The binder covers one face of a DUF3203 family protein from Gammaproteobacteria: a hydrophobic stretch of β-sheet, a strand with available backbone groups, and a rim of polar loops.

Target sequence: MARKHFEHYEAISSAVPADDAFEAVIAVKRRDSDENAHVIKVANGRRYDLASEADVAAEAALTKVREVSDDGELIWEENAV

Starting antibody Fv, numbered sequentially along each chain: VH: QVQLVQSGAEVKKPGSSVKVSCKASGGSISRYLISWVRQAPGQGLEWMGWIILIQGYKNYAQKFQGRVIITADESSNTAYMELNSLKSEDTAVYYCAKNDFKIRNELTFTWDSKVDIWGQGTMVTVSS VL: DIVLTQTPLSLPVSLGDQASISCRSSQSFLDFSWENLLHWYLQKPGQSPKLLIYKISKRASGVPDRFSGSGSGTDFTLKISRVEAEDLGVYFCSQIILFSPITFGAGTKLELK

Co-folded model of the target and the binder:
Amino acid sequence: MARKHFEHYEAISSAVPADDAFEAVIAVKRRDSDENAHVIKVANGRRYDLASEADVAAEAALTKVREVSDDGELIWEENAV
Amino acid sequence: QVQLVQSGAEVKKPGSSVKVSCKASGGSISRYLISWVRQAPGQGLEWMGWIILIQGYKNYAQKFQGRVIITADESSNTAYMELNSLKSEDTAVYYCAKNDFKIRNELTFTWDSKVDIWGQGTMVTVSS
Amino acid sequence: DIVLTQTPLSLPVSLGDQASISCRSSQSFLDFSWENLLHWYLQKPGQSPKLLIYKISKRASGVPDRFSGSGSGTDFTLKISRVEAEDLGVYFCSQIILFSPITFGAGTKLELK
């Protein structure tokens, strides 16, 4: 699990159990708010055999998030070069 | 208005299995987070696991891993908890409960940790 | 994992008394923006639990304003300003961090002296 701070949101990476497998997610929550967390599936919803694999994939995805929009959507870094 | 109605009380022998049902009304079971919680006589609440059918998500408490199977059936609008290899210590009231959960789109959803609706409970007695 | 410790385990009262119930978490959420995951339930005799207070201090629908919740960090409190007969039963706190198991306190039985 990794954390990343944005202007209005805090984001964490996580692995979530999905049947006998795991999925990689990023959860964002508005700072200083009682709103529930907003959970986004990453890596196209790919399922991993091990929680550690999903966690690594979620952490890697989080490093590529440039910004979280005002409505809680992920804005990804451009990968040119 | 959402309601959860559970199957009736059961008396079981040690080593057998029980399958408790939890039928939803006022909404679709496939879109809920359904938790199973038990309470032994005179004891506190013990979480067993949860399911979100539409997302394919399940999680089991480590204590019950390998003995519990949580499923749901969209066509009957019913969730199920099956507990295998019953012991006398499994004598308890078994509750299903709903968390507040909202799908935003195919890749995103909102997670709420509070339980807002409980079933009436199902007494399972394990005795020889 | 989180452990929730409730005190007292039994709270004898007279009707009209103020009651105070404590719940302590084994983990502080001050370094984590997601501390609003503490909830309170009331289980009346012979009934299933019902949501009473959510997100530390918010009353569930239909809950009288004599119930209040407060706290931060590891220390949380449920107060009843004037106990009525319908308030008797067992009070549970609960806490969950995203995708973790739900943790319940052991319960506090509010009962007549």

Heavy CDR-H3 pairs with the target's backbone at Val39 and Lys41, while CDR-H2 covers target Val16 to Asp19. The light chain lies over target Ile12 and Ala27 and reaches the loop around Asp34. All structures and outcomes here are computed, not measured.

## Variant 1: CDR-H3 and CDR-L3

Heavy R104A with light L98Q appears to have far lower predicted affinity than the starting design. No reliable pose emerges. Heavy Arg104 had hydrogen-bonded to target His38 and the Asp71 backbone, and light Leu98 had rested on target Ile12. Either loss could matter.

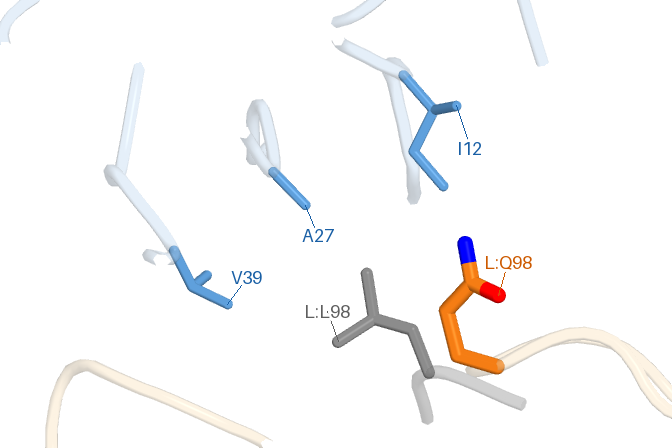
Light L98Q near target Ile12, Ala27 and Val39, with the old side chain gray, the new orange and the target blue. Only one of the repeated predictions is pictured each time, with dashes for its possible hydrogen bonds; the text follows the consensus of the predictions, so the two can differ.

## Variant 2: heavy 107, light 98

The predicted effect of heavy L107D with light L98I is neutral. Heavy Asp107 loses packing against target Lys41 but keeps the backbone hydrogen bond, which may matter more. Light Ile98 only grazes target Ala27 and Ala37, while light Trp34 gains contact with target Glu10.

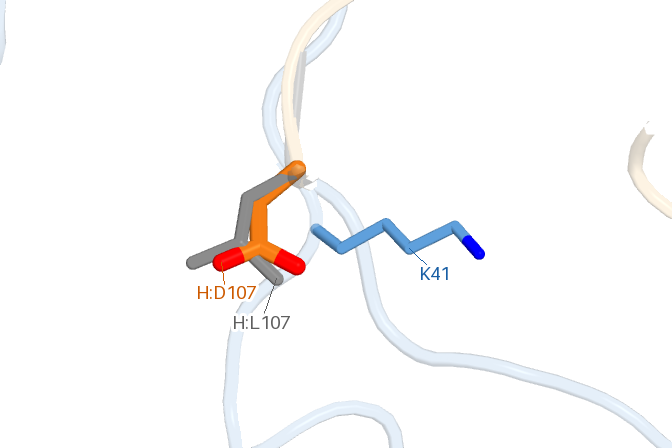
Heavy L107D beside target Lys41.

## Variant 3: heavy 110, light 34

Heavy T110I with light W34Y leaves the modelled interaction about as strong as before. Heavy Ile110 packs against target Asn36 and His38, improving on threonine's glancing contact. The smaller light Tyr34 keeps target Ile12 but gives up Ala27, Lys29 and Ala37. Gain and loss may cancel.

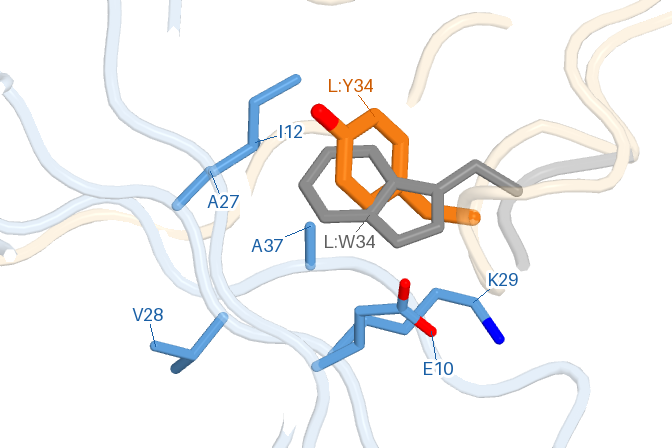
Light W34Y among target Glu10, Ile12, Ala27, Lys29 and Ala37.

## Variant 4: heavy 110, light 98

With heavy T110N and light L98G, predicted binding falls sharply. The pose is uncertain, but glycine cannot cover target Ile12 as leucine did. Both severe losses so far remove a hydrophobic side chain from light 98, though never alone.

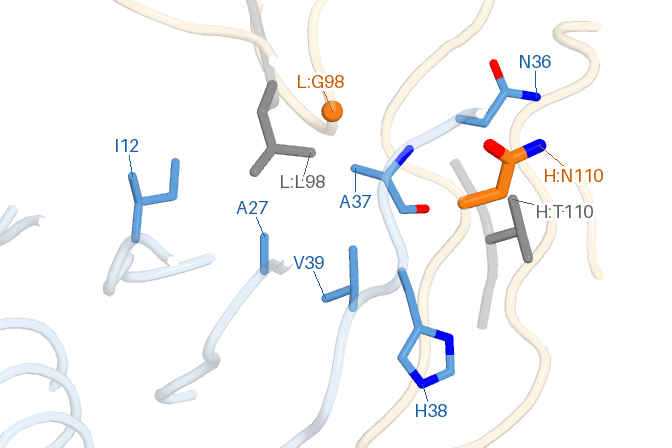
Heavy T110N/light L98G overlaid on the earlier pose, near target Ile12 and Asn36.

## Variant 5: three charged positions

Heavy K58D/D112H with light K55R shows lower predicted affinity, and no dependable pose. Light Lys55 had hydrogen-bonded to target Asn36 and the Asp34 backbone, and heavy Asp112 had packed against that asparagine. Heavy Asp58 might also be repelled by target Asp19.

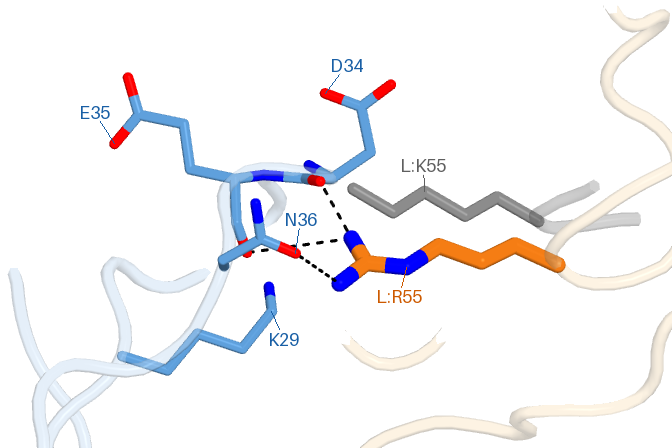
Light K55R near target Asp34, Glu35 and Asn36.

## Variant 6: light 36 and 55

Light N36D/K55A has a neutral effect on computed binding. Neither new residue keeps steady contact with the target, so the lysine's hydrogen bonds look dispensable. Light Leu98 picks up target Ala27, perhaps compensating.

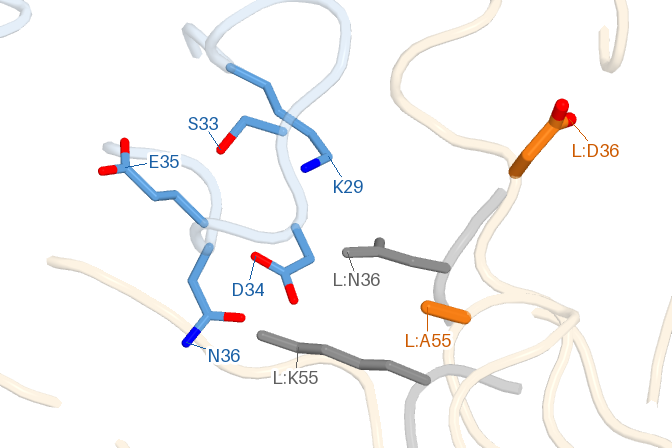
Light N36D/K55A near target Ser33, Asp34 and Asn36.

## Variant 7: heavy 57 and 112

Heavy Y57G/D112V makes the predicted interaction much weaker, with no trustworthy pose. Heavy Tyr57 had covered target Val16 and Ala18 and hydrogen-bonded to Glu23. Glycine offers none of this and may loosen the loop, although the valine could also be responsible.

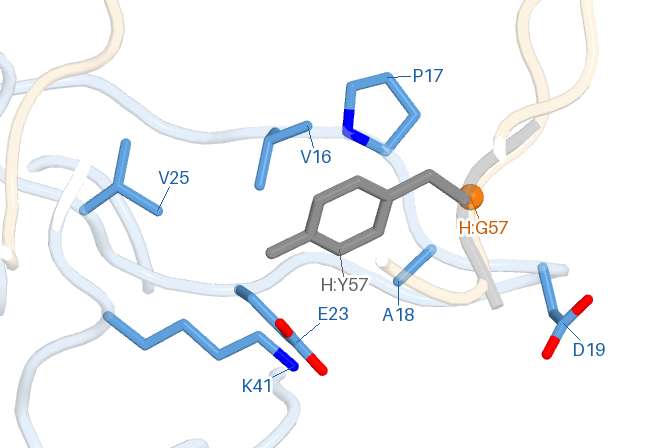
Heavy Y57G overlaid on the earlier pose, near target Val16, Ala18 and Glu23.

## Variant 8: CDR-H3 and CDR-L1

Given heavy W111R/D112M and light F32M, binding is expected to drop. The model finds no convincing pose. Two aromatics disappear together: light Phe32, which sat on target Ile12, and heavy Trp111, which brushed target Asn36, Ala37 and Val39. Arginine seems ill suited to that largely nonpolar spot.

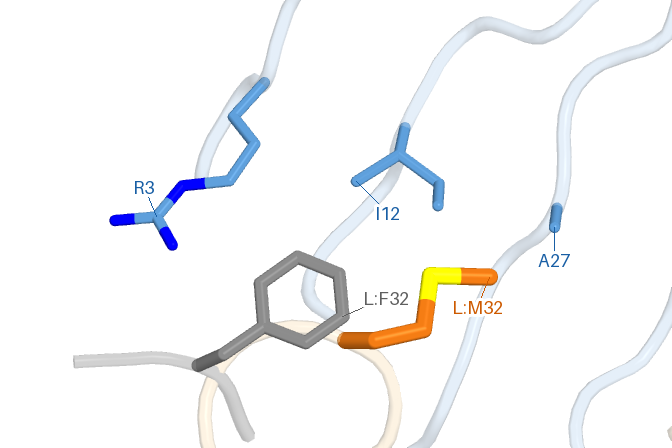
Light F32M overlaid on the earlier pose, near target Arg3, Ile12 and Ala27.

## Variant 9: heavy 107, light 98

Heavy L107Y with light L98F seems to match the starting design in predicted affinity. Heavy Tyr107 retains its hold on target Lys41 and reaches Asn44. Light Phe98 trades target Ile12 for Ala27, Ala37 and Val39, suggesting that this patch accepts different hydrophobic shapes.

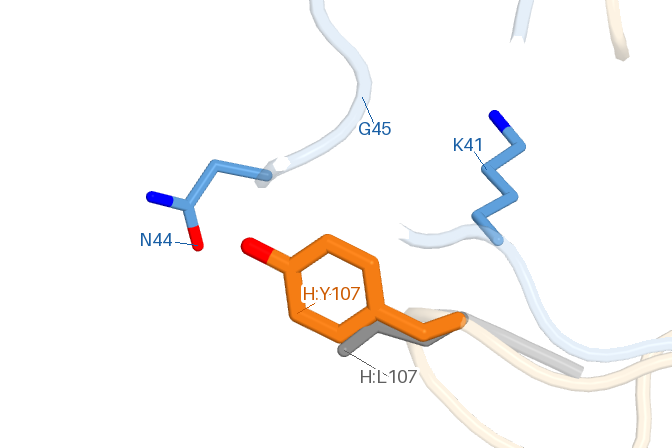
Heavy L107Y beside target Lys41, Asn44 and Gly45.

## Variant 10: light 31 and 33

The modelled effect of light D31E/S33K is neutral. Light Glu31 replaces a backbone hydrogen bond to target Arg3 with a salt bridge, and light Lys33 lies against target Glu10. The charges match, but water may compete for them at this rim.

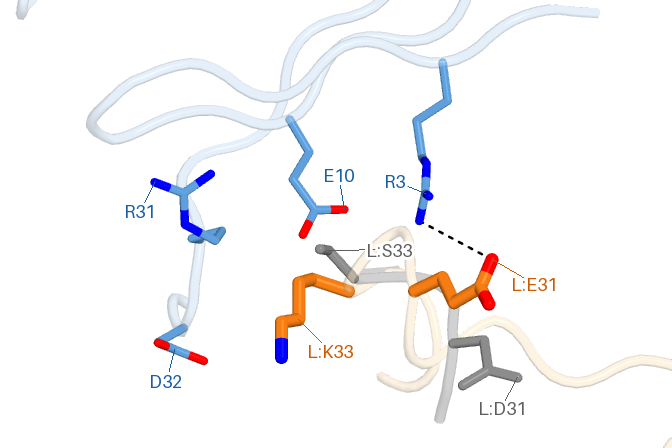
Light D31E/S33K beside target Arg3 and Glu10.

## Variant 11: CDR-H2 and CDR-L1

Heavy Y57S with light D31E/S33F makes the predicted interaction neither stronger nor weaker. Heavy Ser57 keeps only target Ala18, and light Glu31 hardly reaches target Arg3, but light Phe33 packs against target Glu10 and Lys29. The tyrosine is evidently replaceable, at least in this company.

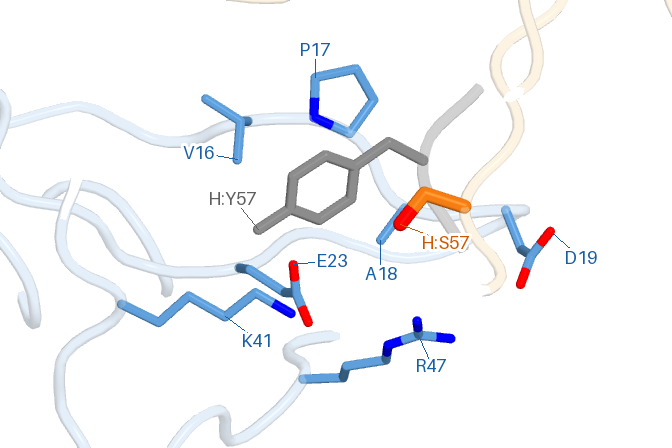
Heavy Y57S near target Val16, Ala18 and Glu23.

## Variant 12: light 32 and 36

With light F32W/N36G, computed binding stays flat. The larger light Trp32 leaves target Ile12 for Asp32, and light Gly36 makes no lasting contact. Light Leu98 takes over target Ala27 from light Trp34, so CDR-L1 seems able to rearrange cheaply.

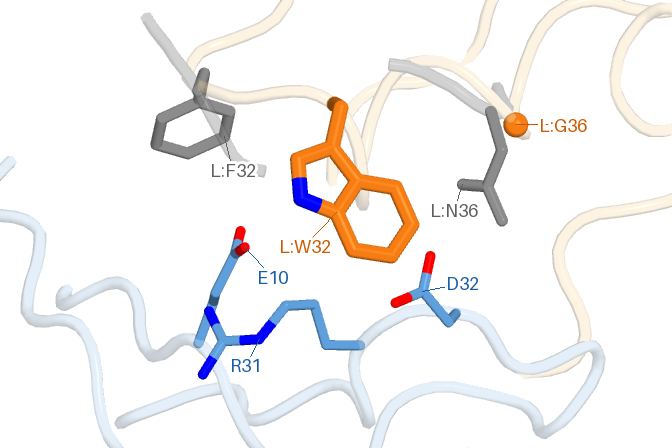
Light F32W/N36G near target Glu10, Arg31 and Asp32, with the old binder overlaid on the new pose.

## Variant 13: heavy 103 and 110

Heavy I103Q/T110I shows higher predicted affinity and becomes the best design so far. Heavy Ile110 again packs against target Asn36, this time with light Trp34 retained. Heavy 103 has no steady target contact before or after, so any contribution from glutamine is probably indirect.

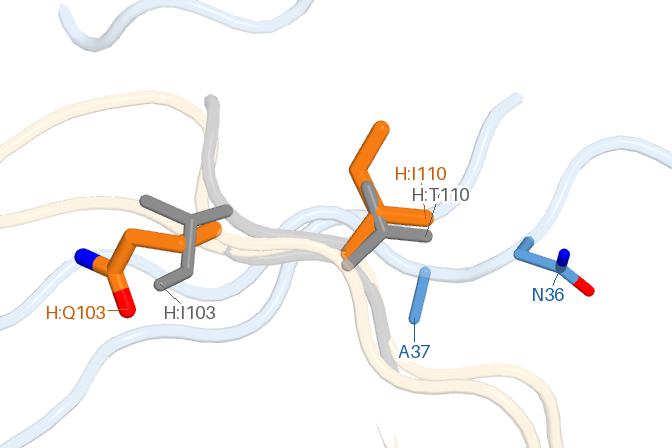
Heavy I103Q/T110I with target Asn36 and Ala37.

## Variant 14: CDR-H2 and CDR-L1

Heavy Y57L/K58M with light F29H has a favorable predicted effect, and all three are carried forward. Heavy Leu57 covers target Val16 and Ala18 without the Glu23 hydrogen bond, and heavy Met58 packs against target Asp19. Heavy Gln55 and Gly56 gain backbone hydrogen bonds to target Lys41 and Arg47, respectively, suggesting a better-seated loop. Light 29 stays off the interface.

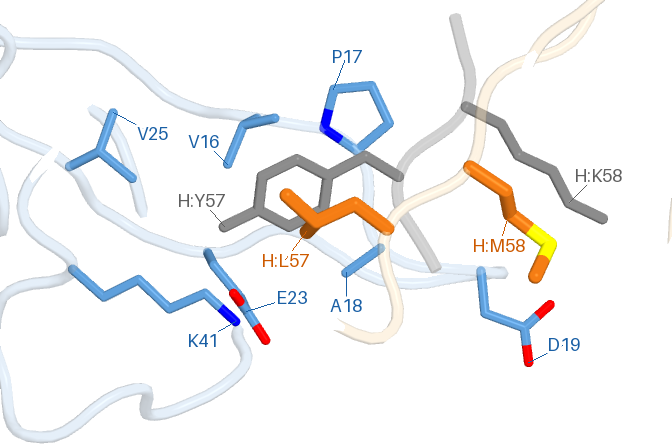
Heavy Y57L/K58M near target Val16, Ala18, Asp19 and Glu23.

## Variant 15: heavy 107 and 111

Relative to the best design so far, heavy L107N/W111F weakens the modelled interaction. Heavy Asn107 holds target Lys41 but loses Asn44, which leucine had come to reach. Heavy Phe111 lacks the backbone hydrogen bond that tryptophan now makes with target Ala37, possibly fraying the strand pairing.

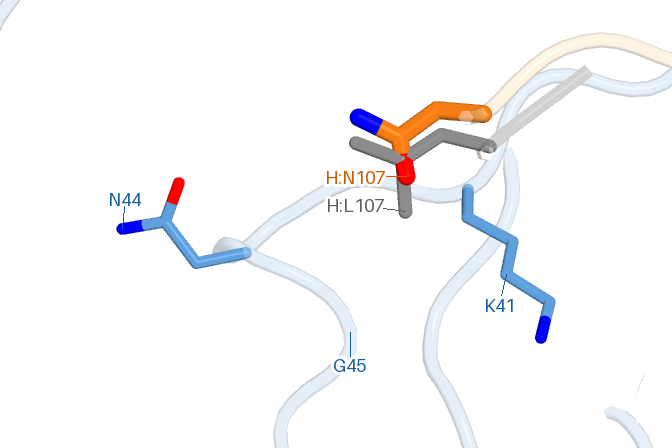
Heavy L107N beside target Lys41, Asn44 and Gly45.

## Variant 16: heavy 58, 107 and 111

With heavy M58I/L107N/W111F, predicted binding stays level with the best design so far, which is kept. Only M58I separates this from the previous variant, so it apparently offsets that loss. Heavy Ile58 keeps target Asp19 and adds a backbone hydrogen bond with Pro17, while heavy Phe111 settles on target Val39.

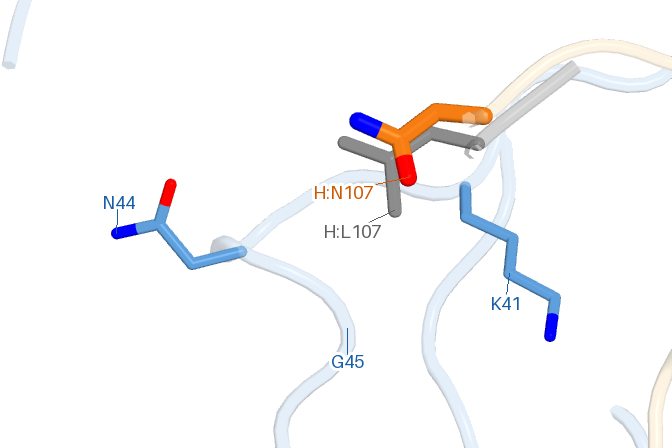
Heavy L107N with target Lys41, Asn44 and Gly45.

## Variant 17: heavy 112, light 31

Heavy D112P with light D31L shows higher predicted affinity, and both changes are kept. Light Leu31 exchanges what had become a salt bridge to target Arg3 for a backbone hydrogen bond, and packs against target Met1 and Ile12. Light Phe32 gains target Ala27 and Val28 as light Trp34 leaves the hydrophobic patch. Heavy Pro112 only skims target Asn36 but may stiffen the loop, where heavy Trp111 gains a backbone hydrogen bond to that asparagine.

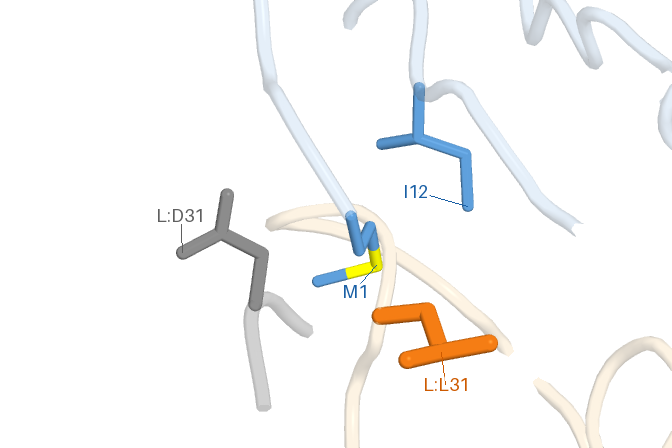
Light D31L beside target Met1 and Ile12, with the old binder overlaid on the new pose.

## Variant 18: heavy 109, light 34

The predicted effect of heavy F109L with light W34D is strongly detrimental. Heavy Leu109 preserves both contacts with target Val39. Light Trp34 had spread across target Glu10 and Lys29 to Arg31; aspartate forms a salt bridge with Lys29 but covers less and approaches the like charge of target Asp32. Light Leu98 also loses target Ile12 and Ala27. The contacts point toward W34D, without isolating it.

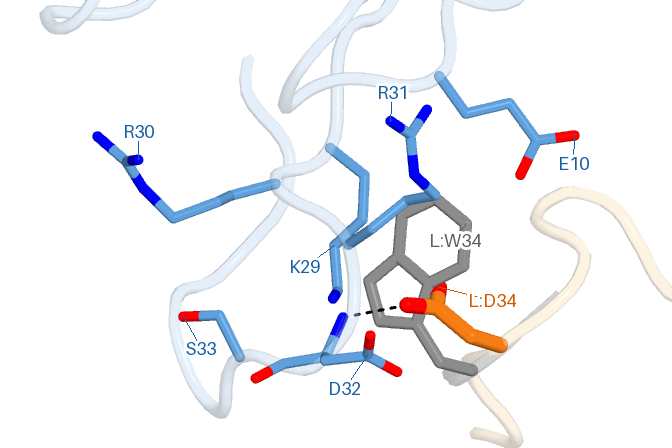
Light W34D among target Glu10, Lys29, Arg30, Arg31 and Asp32.

## What the target wants

The best design is variant 17, carrying heavy Y57L/K58M/I103Q/T110I/D112P and light F29H/D31L. It has a confident modelled interface and is predicted to bind far better than the start.

Its sequence: VH: QVQLVQSGAEVKKPGSSVKVSCKASGGSISRYLISWVRQAPGQGLEWMGWIILIQGLMNYAQKFQGRVIITADESSNTAYMELNSLKSEDTAVYYCAKNDFKQRNELTFIWPSKVDIWGQGTMVTVSS VL: DIVLTQTPLSLPVSLGDQASISCRSSQSHLLFSWENLLHWYLQKPGQSPKLLIYKISKRASGVPDRFSGSGSGTDFTLKISRVEAEDLGVYFCSQIILFSPITFGAGTKLELK

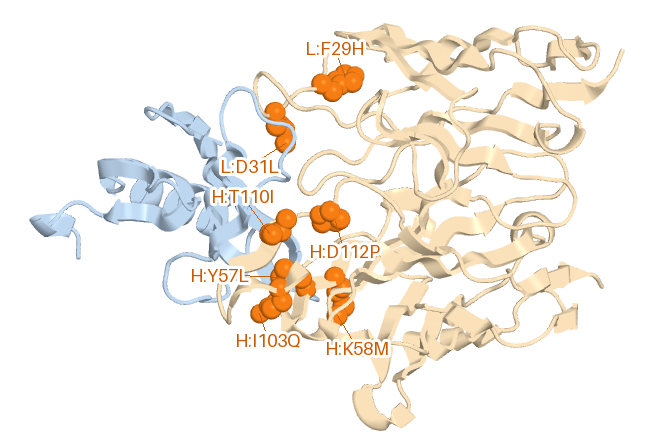
The final complex, with the target pale blue, the binder pale orange and the changed side chains as orange spheres.

The predictions favor CDR-H3 backbone pairing with target Ala37, Val39 and Lys41, through heavy Trp111, Phe109 and a fairly tolerant position 107. Beside it, they favor heavy Ile110 against target Asn36, proline at heavy 112, and retaining heavy Arg104 at target His38.

The sheet around target Ile12, Val16 and Ala27 suits hydrophobic side chains at light 31, 32, 98 and 99 and heavy 57. Heavy 58 does well with methionine or isoleucine, and light 34 with an aromatic.

Added charge pairs at the rim bring no evident predicted gain. The changes to avoid, though each was tried only alongside others, are glycine or glutamine at light 98, glycine at heavy 57, arginine at heavy 111, and aspartate at light 34, close to target Asp32.